# Designing a minibinder for a DUF7344 domain

A binder needs to cover greasy side chains closely while leaving nearby polar groups with a partner or with water. The site on this target, a DUF7344 domain-containing protein from Haloarculaceae, poses both problems: its helices expose aromatic and aliphatic side chains among serine, asparagine and charged residues.

Target sequence: MLGASSVFELLAADYRRQILLTLCDSETVALPEAILTRGTSAERRPAVASDGTTAIDSAVAIELYHNHVPKLAAAGVVEWDRDTGVVSRGPAFEQIEPVVCLLAENEECVPGDLF

Starting binder, 65 residues: MRAVLRAIFAALDAPYSKEGRRILREAHRKLERMVKKVKSKRRKRAMEIFISLLKEYIRELDAAN

In silico complex, binder last:
Amino acid sequence: MLGASSVFELLAADYRRQILLTLCDSETVALPEAILTRGTSAERRPAVASDGTTAIDSAVAIELYHNHVPKLAAAGVVEWDRDTGVVSRGPAFEQIEPVVCLLAENEECVPGDLF
Amino acid sequence: MRAVLRAIFAALDAPYSKEGRRILREAHRKLERMVKKVKSKRRKRAMEIFISLLKEYIRELDAAN
Repeated sequence: MLGASSVFELLAADYRRQILLTLCDSETVALPEAILTRGTSAERRPAVASDGTTAIDSAVAIELYHNHVPKLAAAGVVEWDRDTGVVSRGPAFEQIEPVVCLLAENEECVPGDLF
Repeated sequence: MRAVLRAIFAALDAPYSKEGRRILREAHRKLERMVKKVKSKRRKRAMEIFISLLKEYIRELDAAN
């Protein structure tokens, strides 16, 4: 059972909230794409898409996979297949899901990435 | 509800501060009032879970100071 501190620590970071919100609707989340497509900032997409991963896209992916995904995985709310890179719901996801779905209904947990 | 949730997440940047704890306590009181008016059983249950977790978190923050 997740403790209150664990829940609020996980929810304290916007990227972690966005990952969890995506997992309410999908079995898996594709990173950094799921985060980049939720943002509407022009800064997130200044370069061509082909082999042109920008420094911004690489930095976001690094932060997600080196900071946020490990924290979510350590709590058991996601599972991270390091071989495939796939992030999916973990065994503890159902414990946090009612809270995450409440947030999704109000959308104030998604940061205003206006630029 | 949005304003209350925004206040909570902003306070989580500095939860051990006196101001952060004050904001979380006020948000908790607001949620307790709001949940009494919720008609959907599913949404009410989700809010009750969130409120209970927030109460326990505030208790833990108070004990740490």

The binder meets the site mainly through its first and third helices. All structures and effects here are computed by a model, with no binding measured. Each variant is built on the best design so far and compared with it.

## L54F

The predicted effect of L54F is negative. Binder Leu54, in helix 3, rests against target Phe8, and phenylalanine does the same, while binder Ala46 loses contact with target Pro98. The larger ring finds no new partner and may disturb how the helix sits.

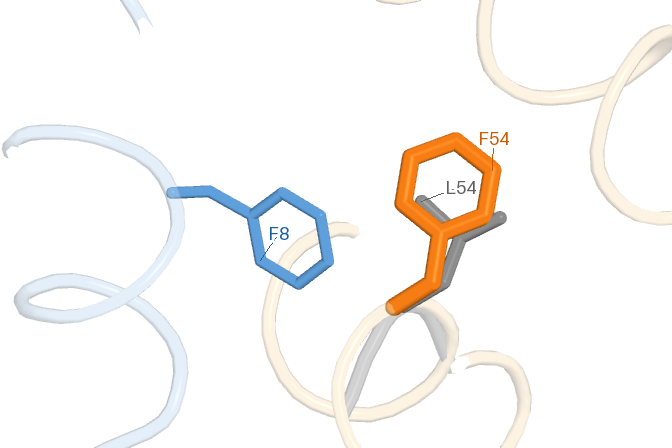
L54F beside target Phe8, with the old side chain gray, the new one orange and target residues blue. Each close-up shows one of several predicted models, with close polar atoms joined by dashes; the description keeps to bonds found in a majority of the models.

## L53F and E60Y

With L53F and E60Y, the binder is predicted to bind much more weakly. In helix 3, Phe53 keeps leucine's contacts with target Ala4 and Val7 and adds Phe8 and Val99. Tyr60, however, only leans on target Ser5, where glutamate made a hydrogen bond, and binder Glu56 leaves target Ala4. Either edit could be responsible.

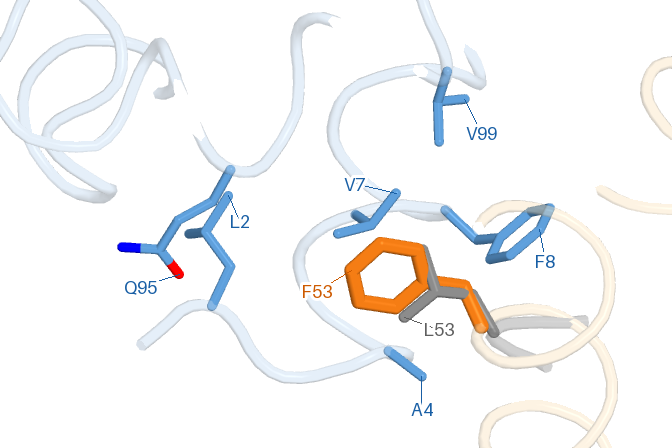
L53F near target Ala4, Val7, Phe8 and Val99.

## L53F

Alone, L53F is expected to give a weaker binder. The ring again reaches target Phe8 and Val99, but binder Met1, Phe9 and Leu12 lose contact with target Asn106, Arg17 and Ala12, respectively. Extra bulk on helix 3 may displace helix 1. The larger drop in the previous variant suggests that E60Y carried its own cost.

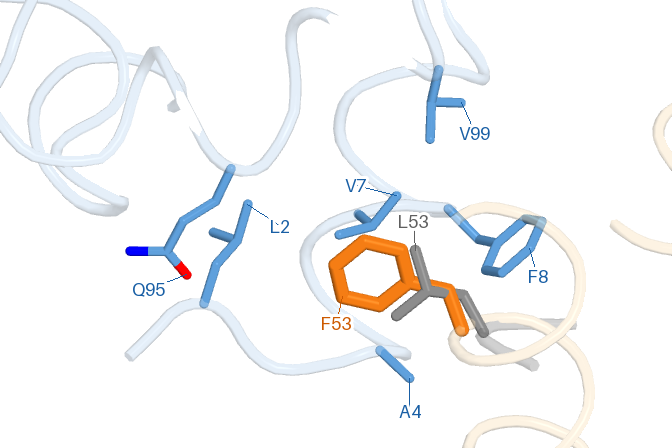
L53F among target Ala4, Val7, Phe8 and Val99.

## L12A and Y57I

Combining L12A and Y57I makes binding far less likely, by the model. Binder Leu12, in helix 1, covered target Phe8 and Ala12, while Tyr57, in helix 3, covered Ala4, Ser5 and Phe8. Shrinking both plausibly strips cover from Phe8, but the model cannot place this variant reliably, so its contacts are unknown.

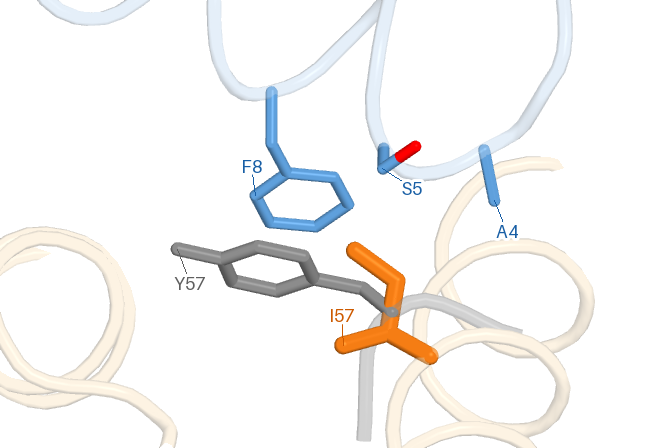
Y57I with target Ala4, Ser5 and Phe8.

## L12Q

The L12Q variant is predicted to bind more weakly. Glutamine still touches target Phe8 and hydrogen-bonds to its backbone, but loses Ala12. A polar amide pays to shed water, and the new bond apparently cannot make up for leucine's nonpolar fit.

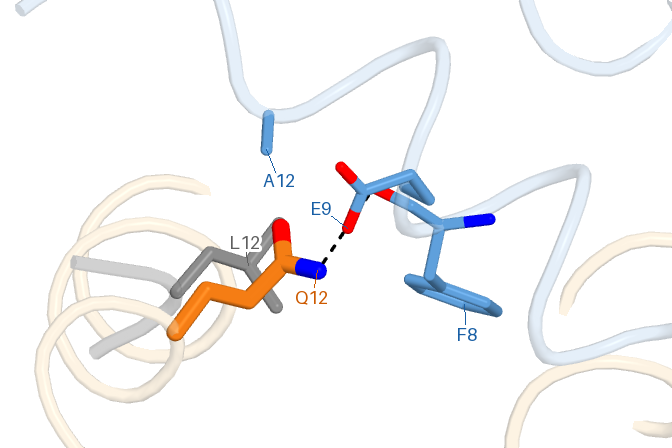
L12Q near target Phe8, Glu9 and Ala12.

## R2K and R6K

Together, R2K and R6K leave predicted binding about the same. Binder Arg2, in helix 1, only grazed target Asn106 and Glu108, whereas Lys2 forms a salt bridge with Glu108. Neither side chain at position 6 has a lasting contact. An ion pair at the rim may be worth little because water competes for both charges.

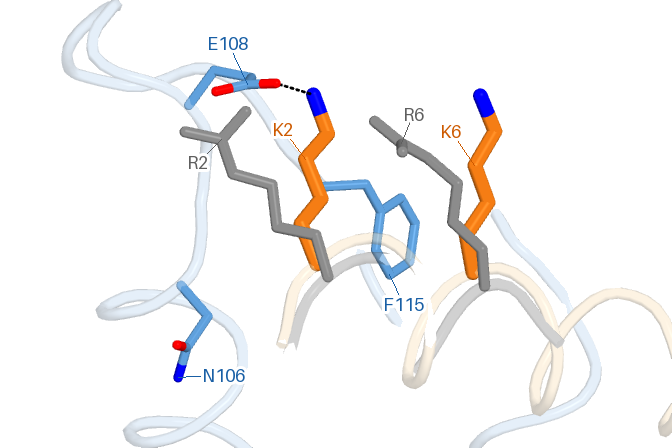
R2K and R6K with target Asn106, Glu108 and Phe115.

## M1R

M1R has a negative predicted effect. At the binder's N-terminus, methionine lies against target Asn106, which arginine scarcely reaches. Binder Arg6 gains a salt bridge with target Asp113, but this apparently does not offset the lost packing.

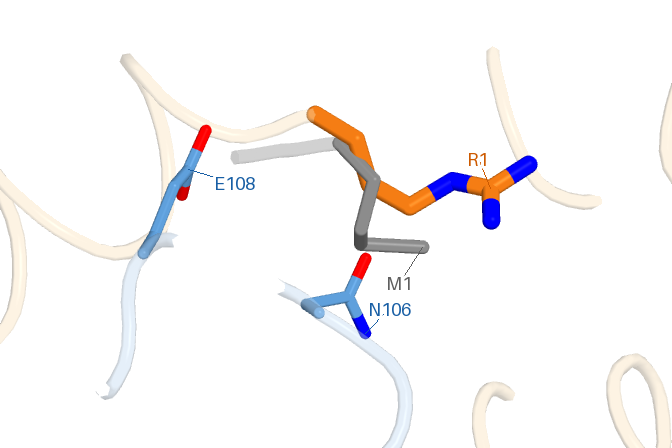
M1R near target Asn106 and Glu108.

## R6S and E56N

The model sees no real change from R6S with E56N. Serine at position 6, like arginine, has no steady partner. In helix 3, Asn56 loosens the contact that glutamate made with target Ala4, suggesting that this contact contributes little.

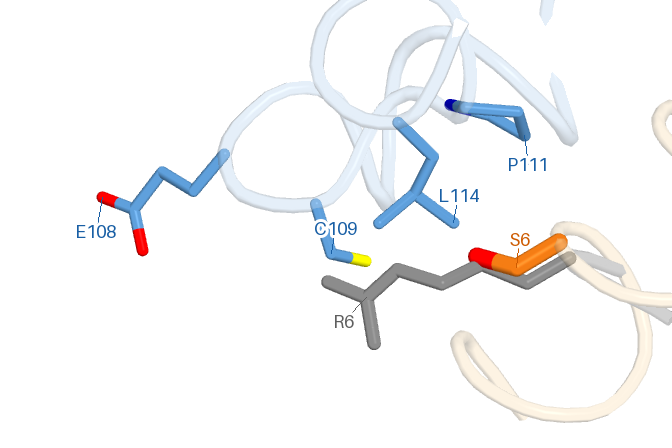
R6S with target Glu108, Cys109, Pro111 and Leu114.

## R2L and E56R

For R2L with E56R, the predicted effect is neutral. Leu2 trades arginine's glancing contacts for packing against target Val110, and Arg56 only brushes target Ala4. Both positions seem permissive, although opposing effects could cancel.

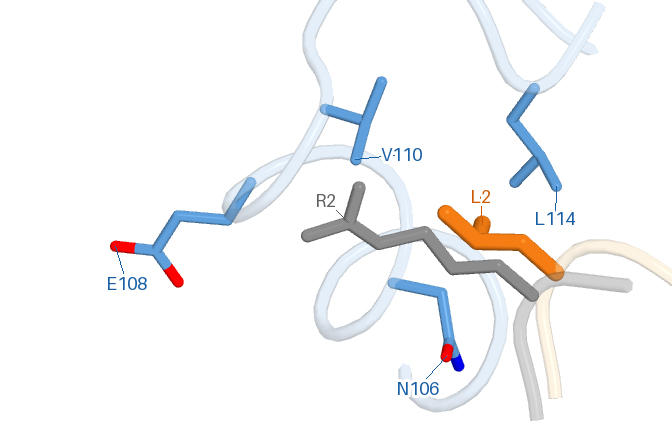
R2L near target Asn106, Glu108, Val110 and Leu114.

## F9V

F9V is expected to bind about as well as the best design so far. Binder Phe9, in helix 1, touches target Leu11, Arg17 and Leu103; valine retains only Arg17. Binder Met1 also loses target Asn106, but Leu12 picks up target Leu11, which may partly compensate for the smaller side chain.

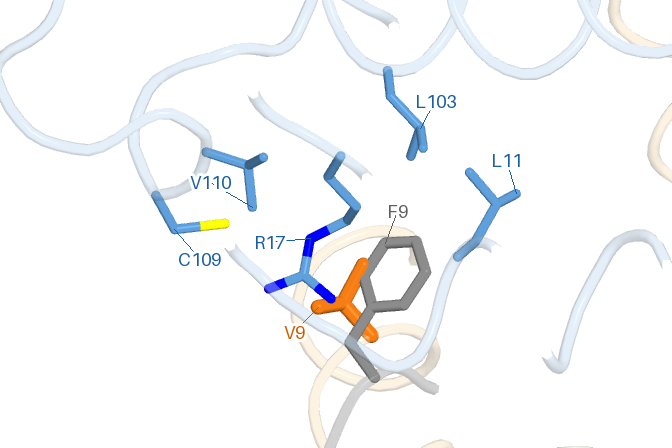
F9V near target Leu11, Arg17 and Leu103.

## R6Q

Predicted binding is essentially unchanged by R6Q. Neither arginine nor glutamine holds on to the target here, so removing this positive charge appears to cost little.

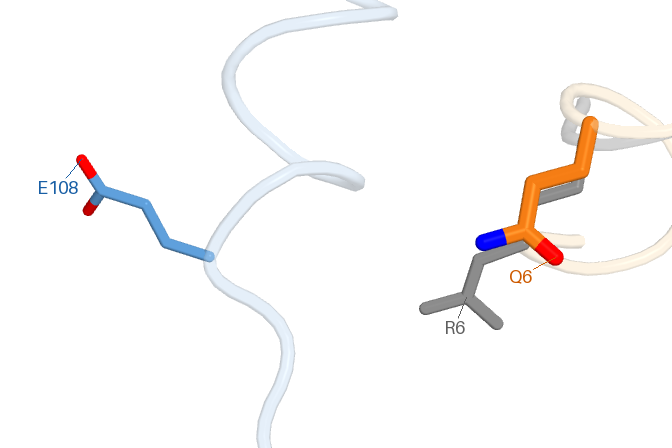
R6Q with target Glu108.

## L5F and D13K

With L5F and D13K, both in helix 1, the binder is predicted to bind more tightly. Phe5 keeps leucine's contacts with target Leu103 and Asn106 and extends to Leu102. Binder Phe50 gives up that same leucine, while Arg2 settles against target Asn106. Position 13 has no steady contact before or after.

The broader nonpolar cover from Phe5 is a plausible cause, but lysine could also help through long-range attraction to this acidic target. Both edits are carried forward, making this the best design so far.

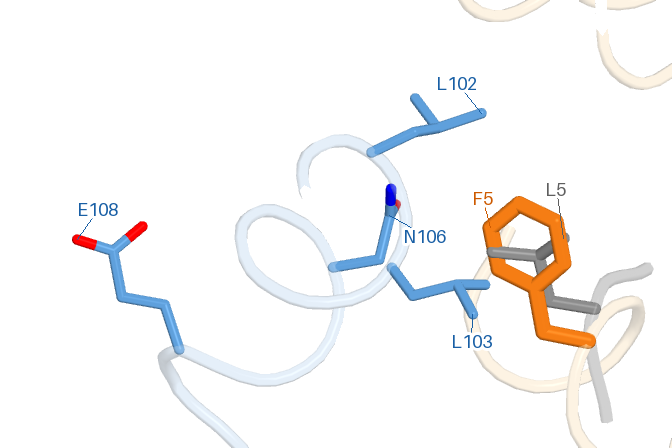
L5F beside target Leu102, Leu103, Asn106 and Glu108.

## L12Q and E60A

A much weaker binder is expected from L12Q with E60A. Gln12 again bonds to the backbone of target Phe8 and loses Ala12, while Ala60 cannot hydrogen-bond to target Ser5. Binder Phe50 regains target Leu102, but Arg2, Phe9 and Leu53 lose contacts. L12Q alone cost less in the starting design, which hints that the bond to Ser5 matters.

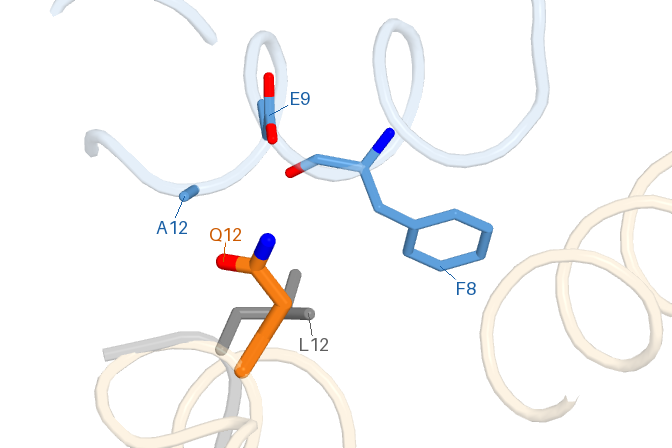
L12Q with target Phe8, Glu9 and Ala12.

## F9Y and L54F

The variant carrying F9Y and L54F is less likely to bind, by the model. Tyr9 keeps target Arg17 and Leu103 but loses Phe115, which Phe9 touches in the best design so far. Phe54 still meets only target Phe8, and binder Leu53 slips off target Val7. Since L54F was unfavorable alone, the tyrosine need not be at fault.

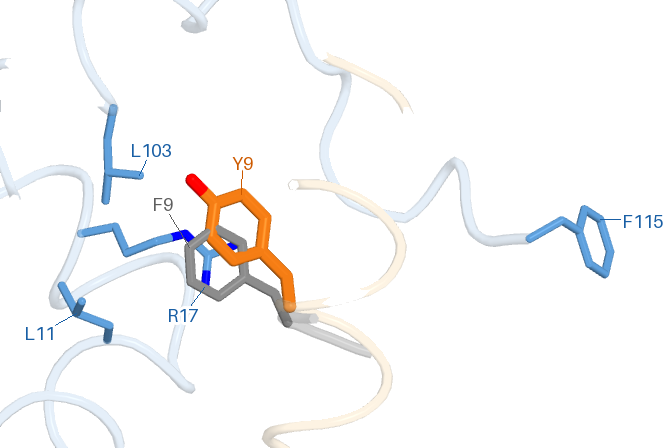
F9Y near target Leu11, Arg17, Leu103 and Phe115.

## R6F

R6F makes little predicted difference. In the best design so far, binder Arg6 forms a salt bridge with target Asp113. Phenylalanine finds no stable contact, and binder Arg2 leaves target Asn106. Once more, a peripheral ion pair looks dispensable.

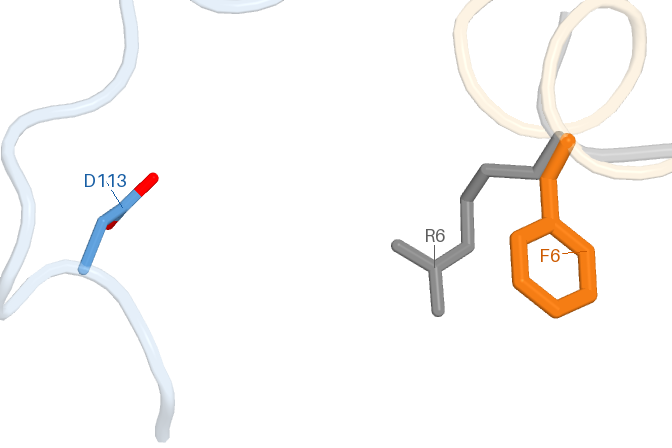
R6F with target Asp113.

## F50I and Y57I

The predicted effect of F50I with Y57I is strongly negative. Both helix 3 isoleucines keep the rings' target partners: Phe8 and Val99 for position 50, and Ala4, Ser5 and Phe8 for position 57. Helix 1 shifts its contacts toward target Phe8 and Leu11 and away from Arg17, Ala12 and Asn106. Smaller, branched side chains probably fill the space less well, though neither edit can be blamed separately.

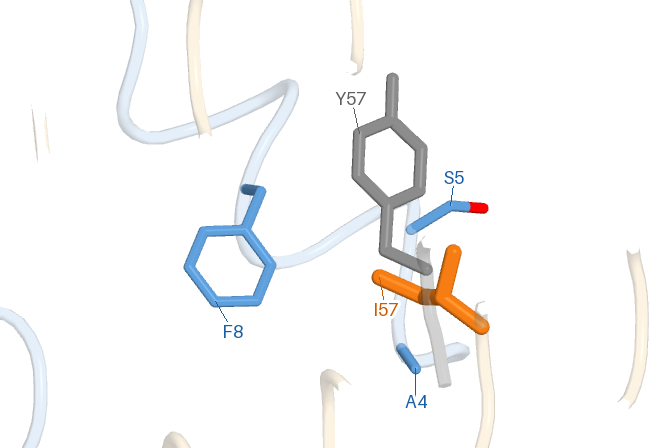
Y57I beside target Ala4, Ser5 and Phe8.

## A46N

A46N is expected to make a stronger binder. Asparagine, like alanine, sits against target Pro98 from helix 3, and binder Phe50 recovers its contact with target Leu102. A slightly larger residue may seat the helix better, but no new hydrogen bond appears and the contacts explain the gain only in part. The edit is carried forward.

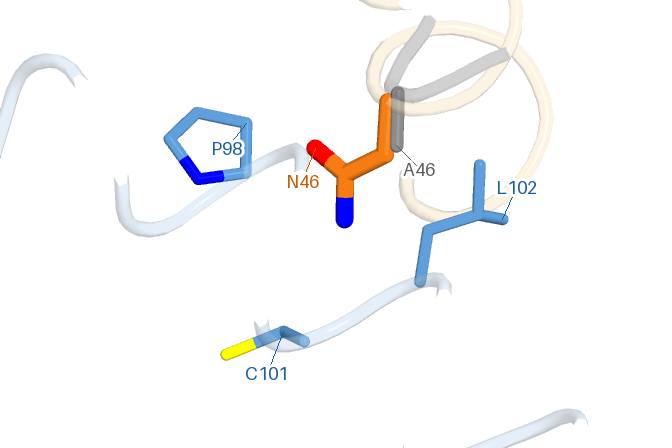
A46N near target Pro98, Cys101 and Leu102.

## Y57D

After Y57D, the binder is predicted to bind far more weakly. Aspartate still contacts target Ala4, Ser5 and Phe8, but it replaces a broad ring with a short, charged group that is costly to bury. Binder Phe9 moves from target Arg17 to Phe8, Leu12 loses target Ala12, and Lys13 reaches target Phe115. These shifts resemble those in the previous variant that lacked Tyr57, suggesting that its ring helps position the whole interface.

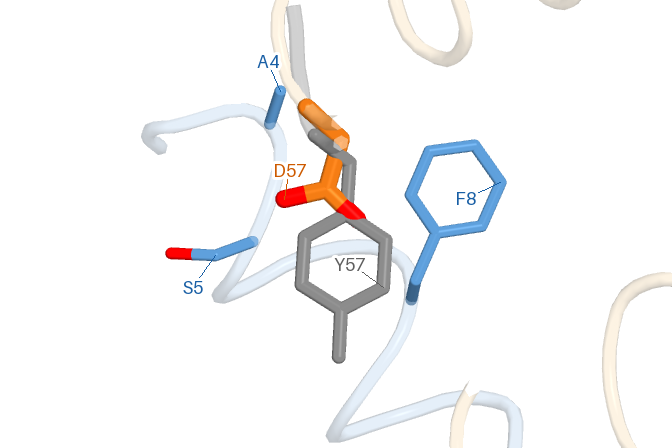
Y57D beside target Ala4, Ser5 and Phe8.

## The final design

The best design overall carries L5F, D13K and A46N. It has a confidently modelled interface and is predicted to bind much more tightly than the starting binder.

Final sequence: MRAVFRAIFAALKAPYSKEGRRILREAHRKLERMVKKVKSKRRKRNMEIFISLLKEYIRELDAAN

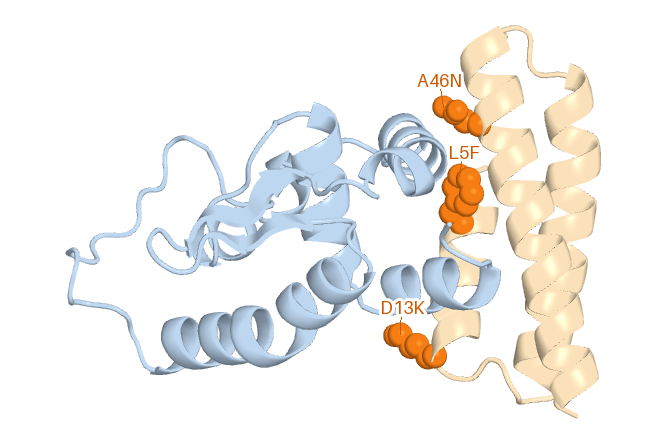
The final complex, with the target pale blue, the binder pale orange and the changed side chains as orange spheres.

## What this target wants from a binder

The predictions favor close nonpolar cover around target Phe8, supplied by binder Leu12, Phe50, Leu53, Leu54 and Tyr57. They favor leucine at 12, 53 and 54 and the aromatic ring at 57; support for the ring at 50 comes only from a paired edit.

Along the target's other main helix, they favor binder Asn46 against Pro98, Met1 against Asn106, and Phe5, tested only with Lys13, over Leu102 and Leu103. Binder Glu60 seems worth keeping for its hydrogen bond to target Ser5. The salt bridges from binder Arg42 and Arg43 to target Glu105 persist in the final design but are untested.

Binder positions 2, 6 and 56 appear tolerant, and position 9 accepts valine. The predictions argue against extra bulk at 53 or 54, a polar side chain at 12, arginine at 1 and a short, charged residue at 57.